The target is a bacterial MarR family transcriptional regulator: MLKTVKVHDAVKGEDSISGTGVLVDRLWPRGIAKADLDYDEWFKDVAPSPELRKWWGHDDDSFQEFSRRYRAELDDRESEELTRLLSLAKEGDLTLLFGAADREINHAVVLKDWLEEHLEK

The starting design is a 68-residue minibinder: QQQQEEENEEDERYERFVERQAQRYLRERAARRGVRVPEGEEVPEEEAEEYANAEGYEQLQEEFRREQ

The predicted pose of the binder on its target:
Amino acid sequence: MLKTVKVHDAVKGEDSISGTGVLVDRLWPRGIAKADLDYDEWFKDVAPSPELRKWWGHDDDSFQEFSRRYRAELDDRESEELTRLLSLAKEGDLTLLFGAADREINHAVVLKDWLEEHLEK
Amino acid sequence: QQQQEEENEEDERYERFVERQAQRYLRERAARRGVRVPEGEEVPEEEAEEYANAEGYEQLQEEFRREQ
């Protein structure tokens, strides 16, 4: 079972980490002390490229195009962290932790869908 | 909706702040070590991110909070 959880909700106890908790942001989230987040791994290499992130700017109107470009990056990405992330998703429950403000429109949701598609294969 | 927009804007300010400050620090450190970084060029982004996520993390978080 995969889920996405905003790190601020996890720290406040308003949401919970199921199974393995993996932070999938490139930068450590603003305003979260490292000691306060109960995460298992931090896989910076699975996050969108800096160039893609800067292009997108969290603009809701361009989320569909952001999703298309991020999926293309993931399809081409040769990363030990991405390989391990997929293995964790196959082994059990996995929570993707993210810092973005919008809980529904963010890269972790795209990554979750991408992983689910690769579990079917 | 207004809270999410404000949070997004603050996150964008934080990211730009972190990038700017990490670049400044790493250029200063390179200069003290005699490593050439041509004027106007940036330290590789991956190196700046590593600084911001580890060595500089606490200081950058505090400096950003203070400037808000």

The site centres on a target loop running from Arg26 to Ala33, which offers two arginines, the nonpolar side chains of Leu27 and Trp28, and exposed backbone. All three binder helices meet this loop. Helix 1 also reaches target Lys6, His58, Ala101 and Asp102, while helix 2 reaches target Pro50 and Lys54.

All structures and outcomes here are computed predictions, not measurements. Each mutant carries edits to the binder and is compared with the baseline, the best design up to that point.

## Mutant 1: positions 10 and 14

If the binder is given p.Glu10Asp and p.Tyr14Glu, it is predicted to bind the target far worse. Both original residues lie against target Arg30, and Glu10 forms a salt bridge with it. The mutant cannot be placed reliably, so its contacts are unknown. A shorter acid and the loss of an aromatic ring may leave the arginine poorly supported despite the added negative charge. Neither edit is kept.

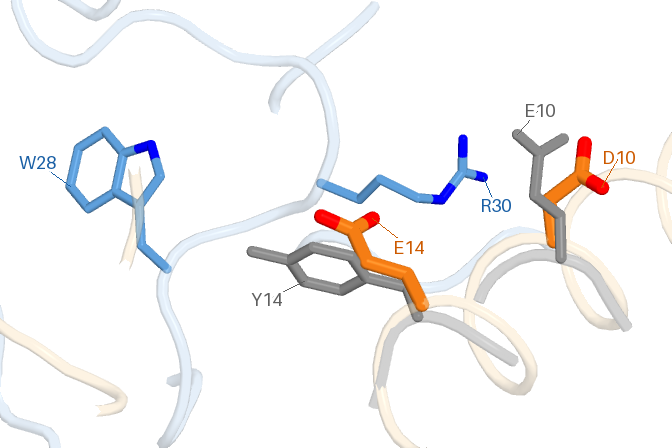
Edits p.Glu10Asp and p.Tyr14Glu are laid onto the earlier pose near target Trp28 and Arg30, with old side chains gray, new ones orange and target residues blue. Only one of the repeated predictions is pictured each time, with dashes for its possible hydrogen bonds; the text follows the consensus of the predictions, so the two can differ.

## Mutant 2: positions 53 and 57

Calculations indicate that p.Asn53Asp with p.Tyr57Arg disfavors complex formation. Binder Asn53 hydrogen-bonds to the backbone of target Arg26 and Trp28, while binder Tyr57 rests on target Trp28 and Lys34 and bonds to Trp28 and the Ile32 backbone. No dependable model of the new complex emerges. Aspartate lacks the amide's hydrogen-bond donor, and arginine brings positive charge toward target Lys34, so either could be responsible. The baseline stands.

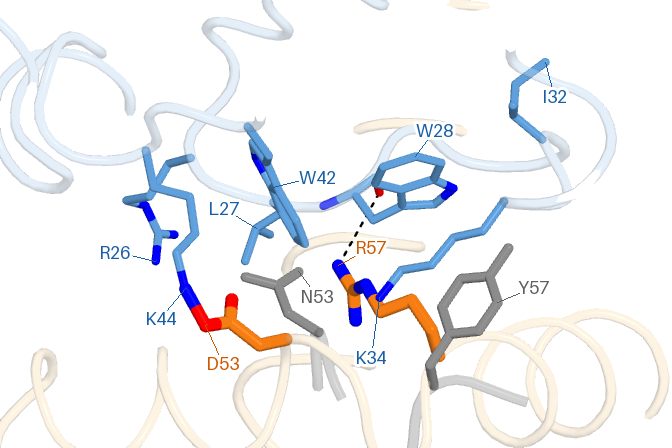
Edits p.Asn53Asp and p.Tyr57Arg are shown with target Arg26, Trp28, Ile32 and Lys34.

## Mutant 3: positions 15 and 53

With p.Glu15Tyr and p.Asn53Tyr, predicted affinity probably sinks below the baseline. The edits remove the acid that pairs with target Arg53 and the small amide that fits against target Leu27 and Trp42. The mutant's placement is uncertain, but a ring at binder position 53 plausibly cannot reproduce the amide's bonds to the loop backbone. The pair is set aside.

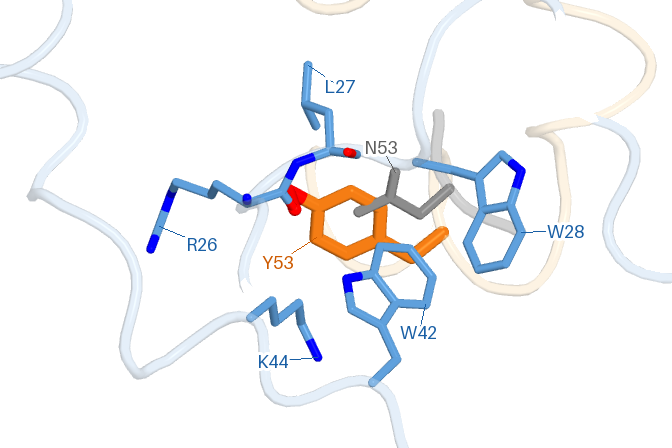
Edit p.Asn53Tyr is shown with target Arg26, Leu27, Trp28 and Trp42.

## Mutant 4: positions 10 and 54

Given p.Glu10Ala and p.Ala54Gly, the binder is expected to bind better. Binder position 10 gives up its salt bridge and now only grazes target Arg30, while position 54, in a loop, stays marginal to target Lys34. Elsewhere, binder Gln4 gains contact with target Ala101. These contacts do not readily explain the gain, though they show that this salt bridge is dispensable. Both edits enter the baseline.

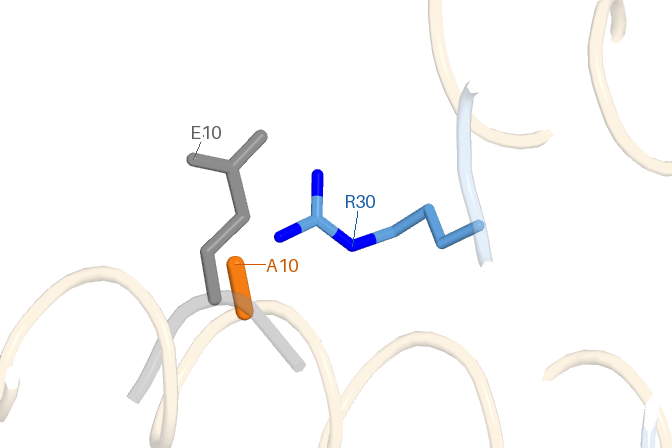
Edit p.Glu10Ala is shown beside target Arg30.

## Mutant 5: position 8

Calculations indicate that p.Asn8Gln favors complex formation. This helix 1 residue still lies against target His58 and now also hydrogen-bonds to its backbone. The extra methylene probably gives the amide the reach it needs. Binder Gln4 also gains a hydrogen bond to target Asp102. The edit is carried forward.

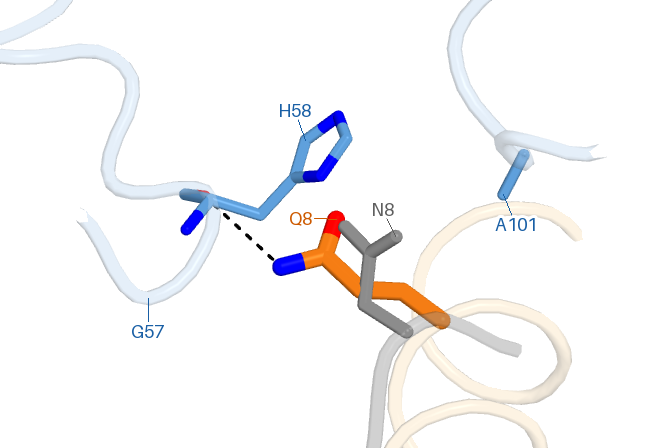
Edit p.Asn8Gln is shown with target Gly57, His58 and Ala101.

## Mutant 6: positions 11 and 61

The modelled affinity of the p.Asp11Trp and p.Gln61Ile mutant probably falls far below the baseline. Binder Asp11 forms the remaining salt bridge to target Arg30, and binder Gln61 bonds to the backbone of target Gly31. The mutant has no trustworthy binding geometry, but neither hydrophobic replacement can make its predecessor's interaction, and tryptophan may also crowd the loop. Both edits are dropped.

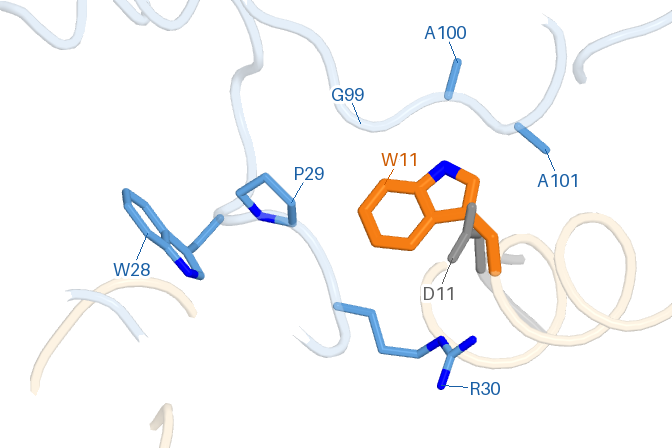
Edit p.Asp11Trp is shown with target Trp28, Pro29, Arg30 and Ala101.

## Mutant 7: positions 53 and 61

If the binder receives p.Asn53Trp and p.Gln61Glu, it is predicted to bind far worse. Both original amides bond to the target loop's backbone, at Arg26 and Trp28 for the first and Gly31 for the second. The new contacts cannot be assigned with confidence. An indole may be too large for the space beside target Leu27 and Trp42, and glutamate cannot donate a hydrogen bond. The baseline is unchanged.

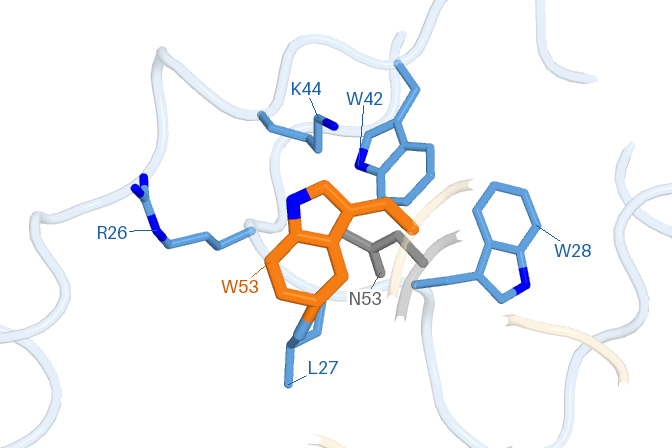
Edit p.Asn53Trp is shown with target Arg26, Leu27, Trp28 and Trp42.

## Mutant 8: positions 8 and 61

Calculations indicate that p.Gln8Asn with p.Gln61Glu is about neutral toward complex formation. The backbone bonds to target His58 and Gly31 disappear, as do the bond from binder Gln4 to target Asp102 and the salt bridge from binder Glu7 to target Lys6. Binder Tyr57 gains a bond to the backbone of target Pro29, which may compensate, although the contacts do not fully explain the tie. Tolerance of binder Glu61 here points to the tryptophan as the likelier problem in mutant 7. Neither edit is adopted.

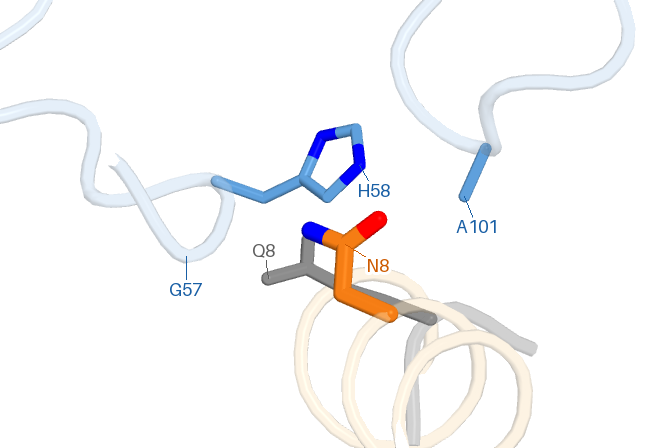
Edit p.Gln8Asn is shown with target Gly57, His58 and Ala101.

## Mutant 9: positions 10 and 53

With p.Ala10Glu and p.Asn53Tyr, computed affinity probably drops far below the baseline. Binder Glu10 recovers its salt bridge to target Arg30. Binder Tyr53 lies against target Leu27 and Trp28 but lacks the bonds to the Arg26 and Trp28 backbone, and helix 3 loses packing against target Lys34 and Arg30. Every mutant replacing binder Asn53 has fared poorly, which suggests that its amide anchors the loop, though it is never edited alone. The baseline stays.

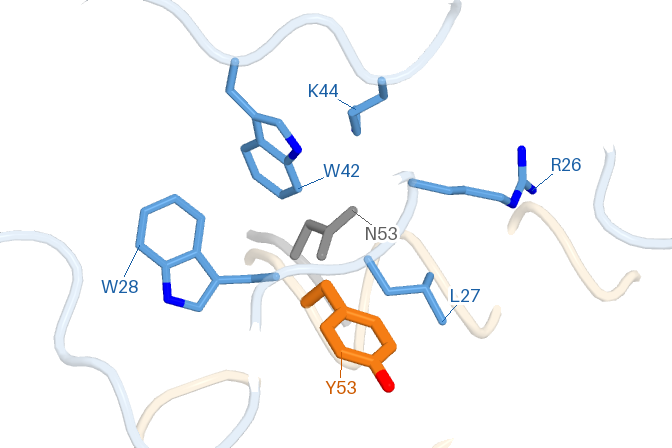
Edit p.Asn53Tyr is shown among target Arg26, Leu27, Trp28, Trp42 and Lys44.

## Mutant 10: positions 4 and 49

Given p.Gln4Arg and p.Glu49Gln, the binder is expected to bind about as well as before. Binder Arg4 turns a hydrogen bond with target Asp102 into a salt bridge. Binder Gln49 still touches target Arg26 but loses the salt bridge to it and the contact with target Leu27. A charge pair gained may offset one lost, or both edits may matter little. Neither is retained.

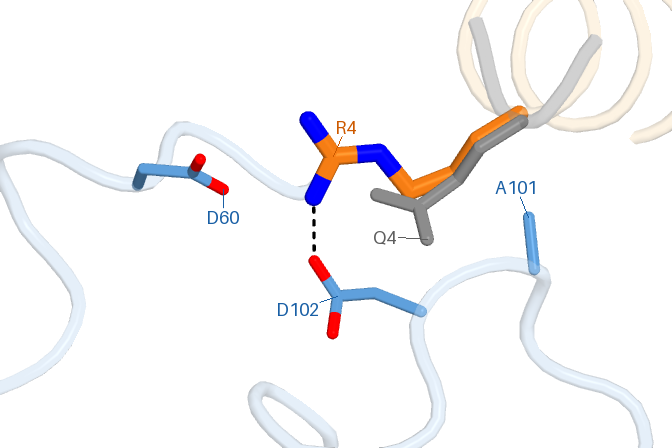
Edit p.Gln4Arg is shown with target Asp60, Ala101 and Asp102.

## Mutant 11: positions 15 and 18

Calculations indicate that p.Glu15Tyr with p.Val18Ala favors complex formation. Binder position 15 trades its salt bridge with target Arg53 for packing against target Leu27 and a hydrogen bond to the Arg30 backbone. Binder position 18 loses a faint contact with Leu27. Tyrosine plausibly suits this mix of nonpolar surface and exposed backbone, and alanine may make room for it. The result also suggests that the loss in mutant 3 comes from binder position 53. Both edits join the baseline.

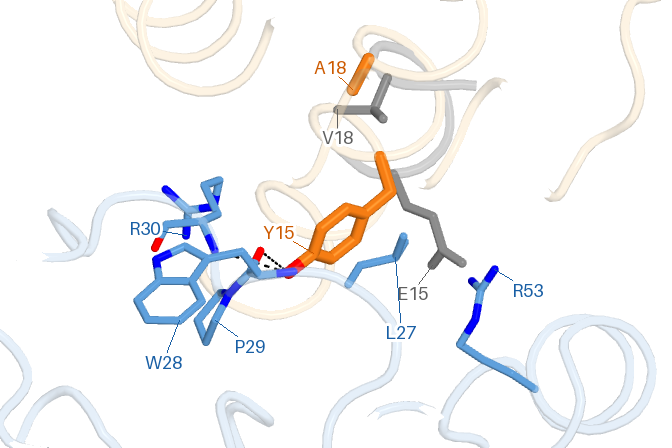
Edits p.Glu15Tyr and p.Val18Ala are shown with target Leu27, Arg30 and Arg53.

## Mutant 12: positions 43 and 67

The predicted affinity of the p.Val43Phe and p.Glu67Gln mutant probably stays level with the baseline. Neither position, one in a binder loop and the other in helix 3, has a consistent target contact before or after. Binder Tyr57 exchanges its hydrogen bond to target Trp28 for one to the Lys34 backbone, with no apparent net effect. The pair is not kept.

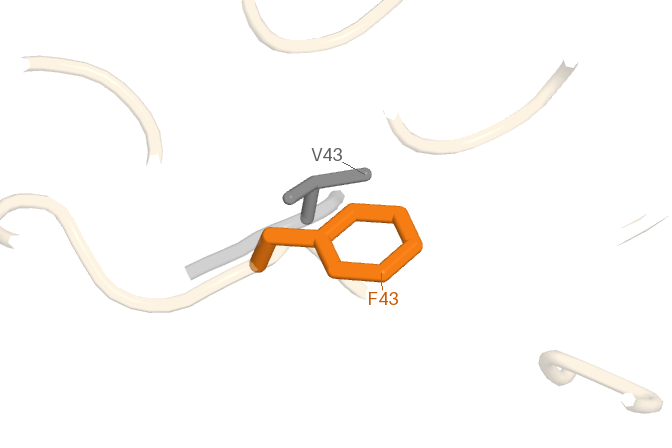
Edit p.Val43Phe is shown with no target residue near enough to draw.

## Mutant 13: positions 43 and 52

If the binder is given p.Val43Phe and p.Ala52Ile, it is predicted to bind better. Binder Phe43 again stays clear of the target, while Ile52 on helix 2 just reaches target Leu27, which alanine does not. Binder Tyr57 loses its hydrogen bond to target Trp28. Mutant 12 makes isoleucine the likelier contributor, perhaps through added nonpolar cover, but it is not tested alone and so light a contact explains little. Both edits are carried forward.

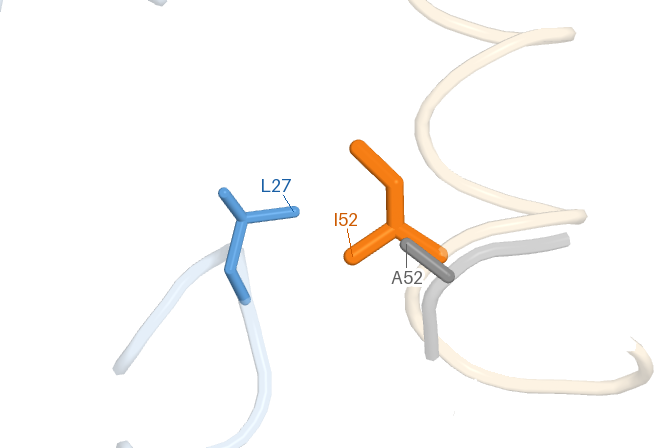
Edit p.Ala52Ile is shown beside target Leu27.

## Mutant 14: positions 19 and 45

Calculations indicate that p.Glu19Asp with p.Glu45Arg strongly disfavors complex formation. In the baseline, binder Glu19 has no lasting target contact, whereas Glu45 rests on target Pro50 and pairs with target Lys54. No reliable arrangement is found for the mutant. Reversing the charge opposite that lysine is the more plausible cause, although aspartate could also weaken helix 1. The baseline holds.

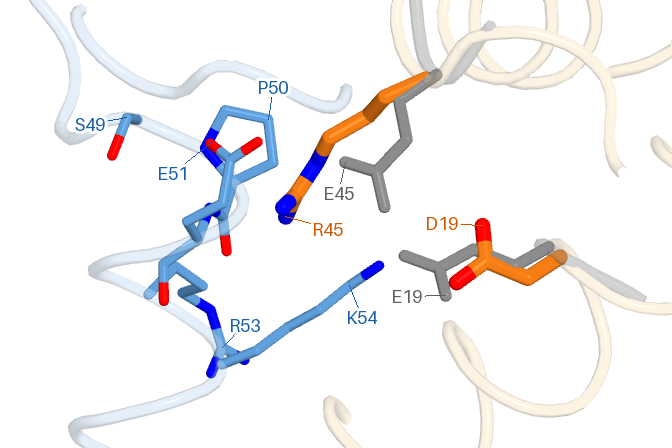
Edits p.Glu45Arg and p.Glu19Asp are laid onto the earlier pose near target Pro50, Glu51, Arg53 and Lys54.

## Mutant 15: positions 49 and 52

With p.Glu49Pro and p.Ile52Met, modelled affinity probably sinks far below the baseline. Proline gives up the salt bridge to target Arg26 and the packing against Arg26 and Leu27. One turn along, binder Asn53 loses its bonds to the backbone of target Arg26 and Trp28, suggesting that proline distorts or shifts helix 2. New contacts, including those of binder Met52 and Tyr14 with target Leu27, do not make up the difference. Both edits are discarded.

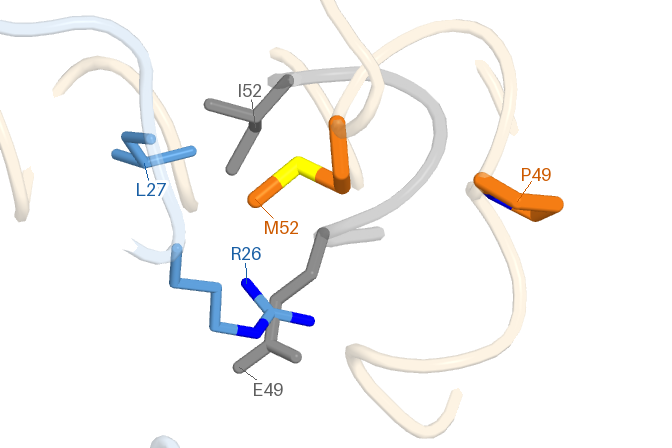
Edits p.Glu49Pro and p.Ile52Met are shown near target Arg26 and Leu27, with the old binder laid onto the new pose.

## Mutant 16: positions 8 and 49

Given p.Gln8Asn and p.Glu49Asp, the binder is expected to bind worse. Binder Asp49 preserves the salt bridge to target Arg26 and the contact with Leu27. Binder Asn8, however, loses the bond to the target His58 backbone, and binder Gln4 loses its bond to target Asp102. This undoes the gains of mutant 5 and may account for the decline, but mutant 8 tolerates the same reversal, so the shorter acid may contribute. Neither edit is kept.

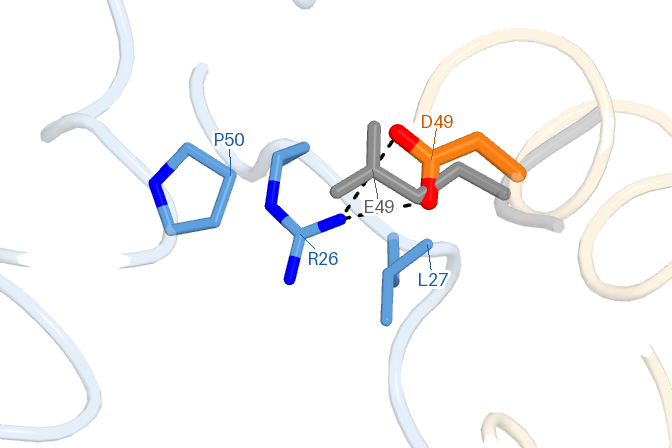
Edit p.Glu49Asp is shown with target Arg26, Leu27 and Pro50.

## The resulting design

The best design overall is mutant 13: QQQQEEEQEADERYYRFAERQAQRYLRERAARRGVRVPEGEEFPEEEAEEYINGEGYEQLQEEFRREQ

It carries p.Asn8Gln, p.Glu10Ala, p.Glu15Tyr, p.Val18Ala, p.Val43Phe, p.Ala52Ile and p.Ala54Gly. Its interface is modelled with confidence, and it is predicted to bind far better than the starting design.

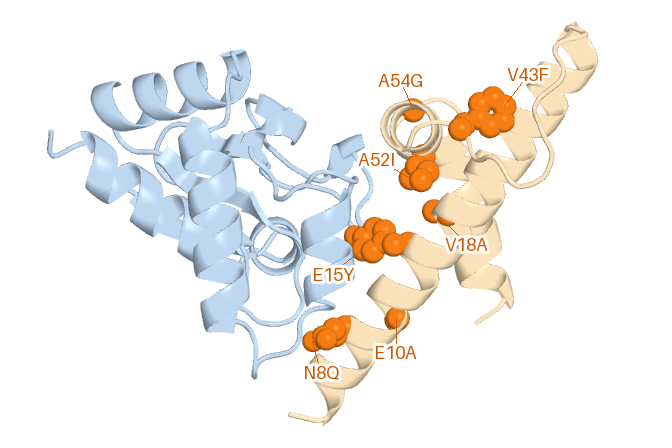
The whole final complex is shown with the target pale blue, the binder pale orange and side chains that differ from the start as orange spheres.

## What the target wants

The predictions favor a binder that hydrogen-bonds to the backbone of the target's central loop while covering its Leu27 and Trp28. The most consistent preference is for a small amide, Asn53, at the centre of the binder's interface. Around it, the favored design places Tyr57 against target Trp28 and Tyr15 against target Leu27, with Ile52 at the edge. Glutamine at binder position 8, long enough to reach the target His58 backbone, is the only gain traced to a single edit.

The predictions also favor keeping acids opposite particular target bases: binder Asp11 with target Arg30, Glu45 with target Lys54 and, less strictly, Glu49 with target Arg26. Binder Tyr14 and Phe64 give target Arg30 aromatic support. Not every salt bridge is needed, since the design improves as binder positions 10 and 15 become alanine and tyrosine.

On the evidence of paired edits, the predictions favor avoiding an acid or a large ring at binder position 53, proline within helix 2, positive charge at binder positions 45 and 57, and the loss of binder Asp11 or Tyr14 beside target Arg30.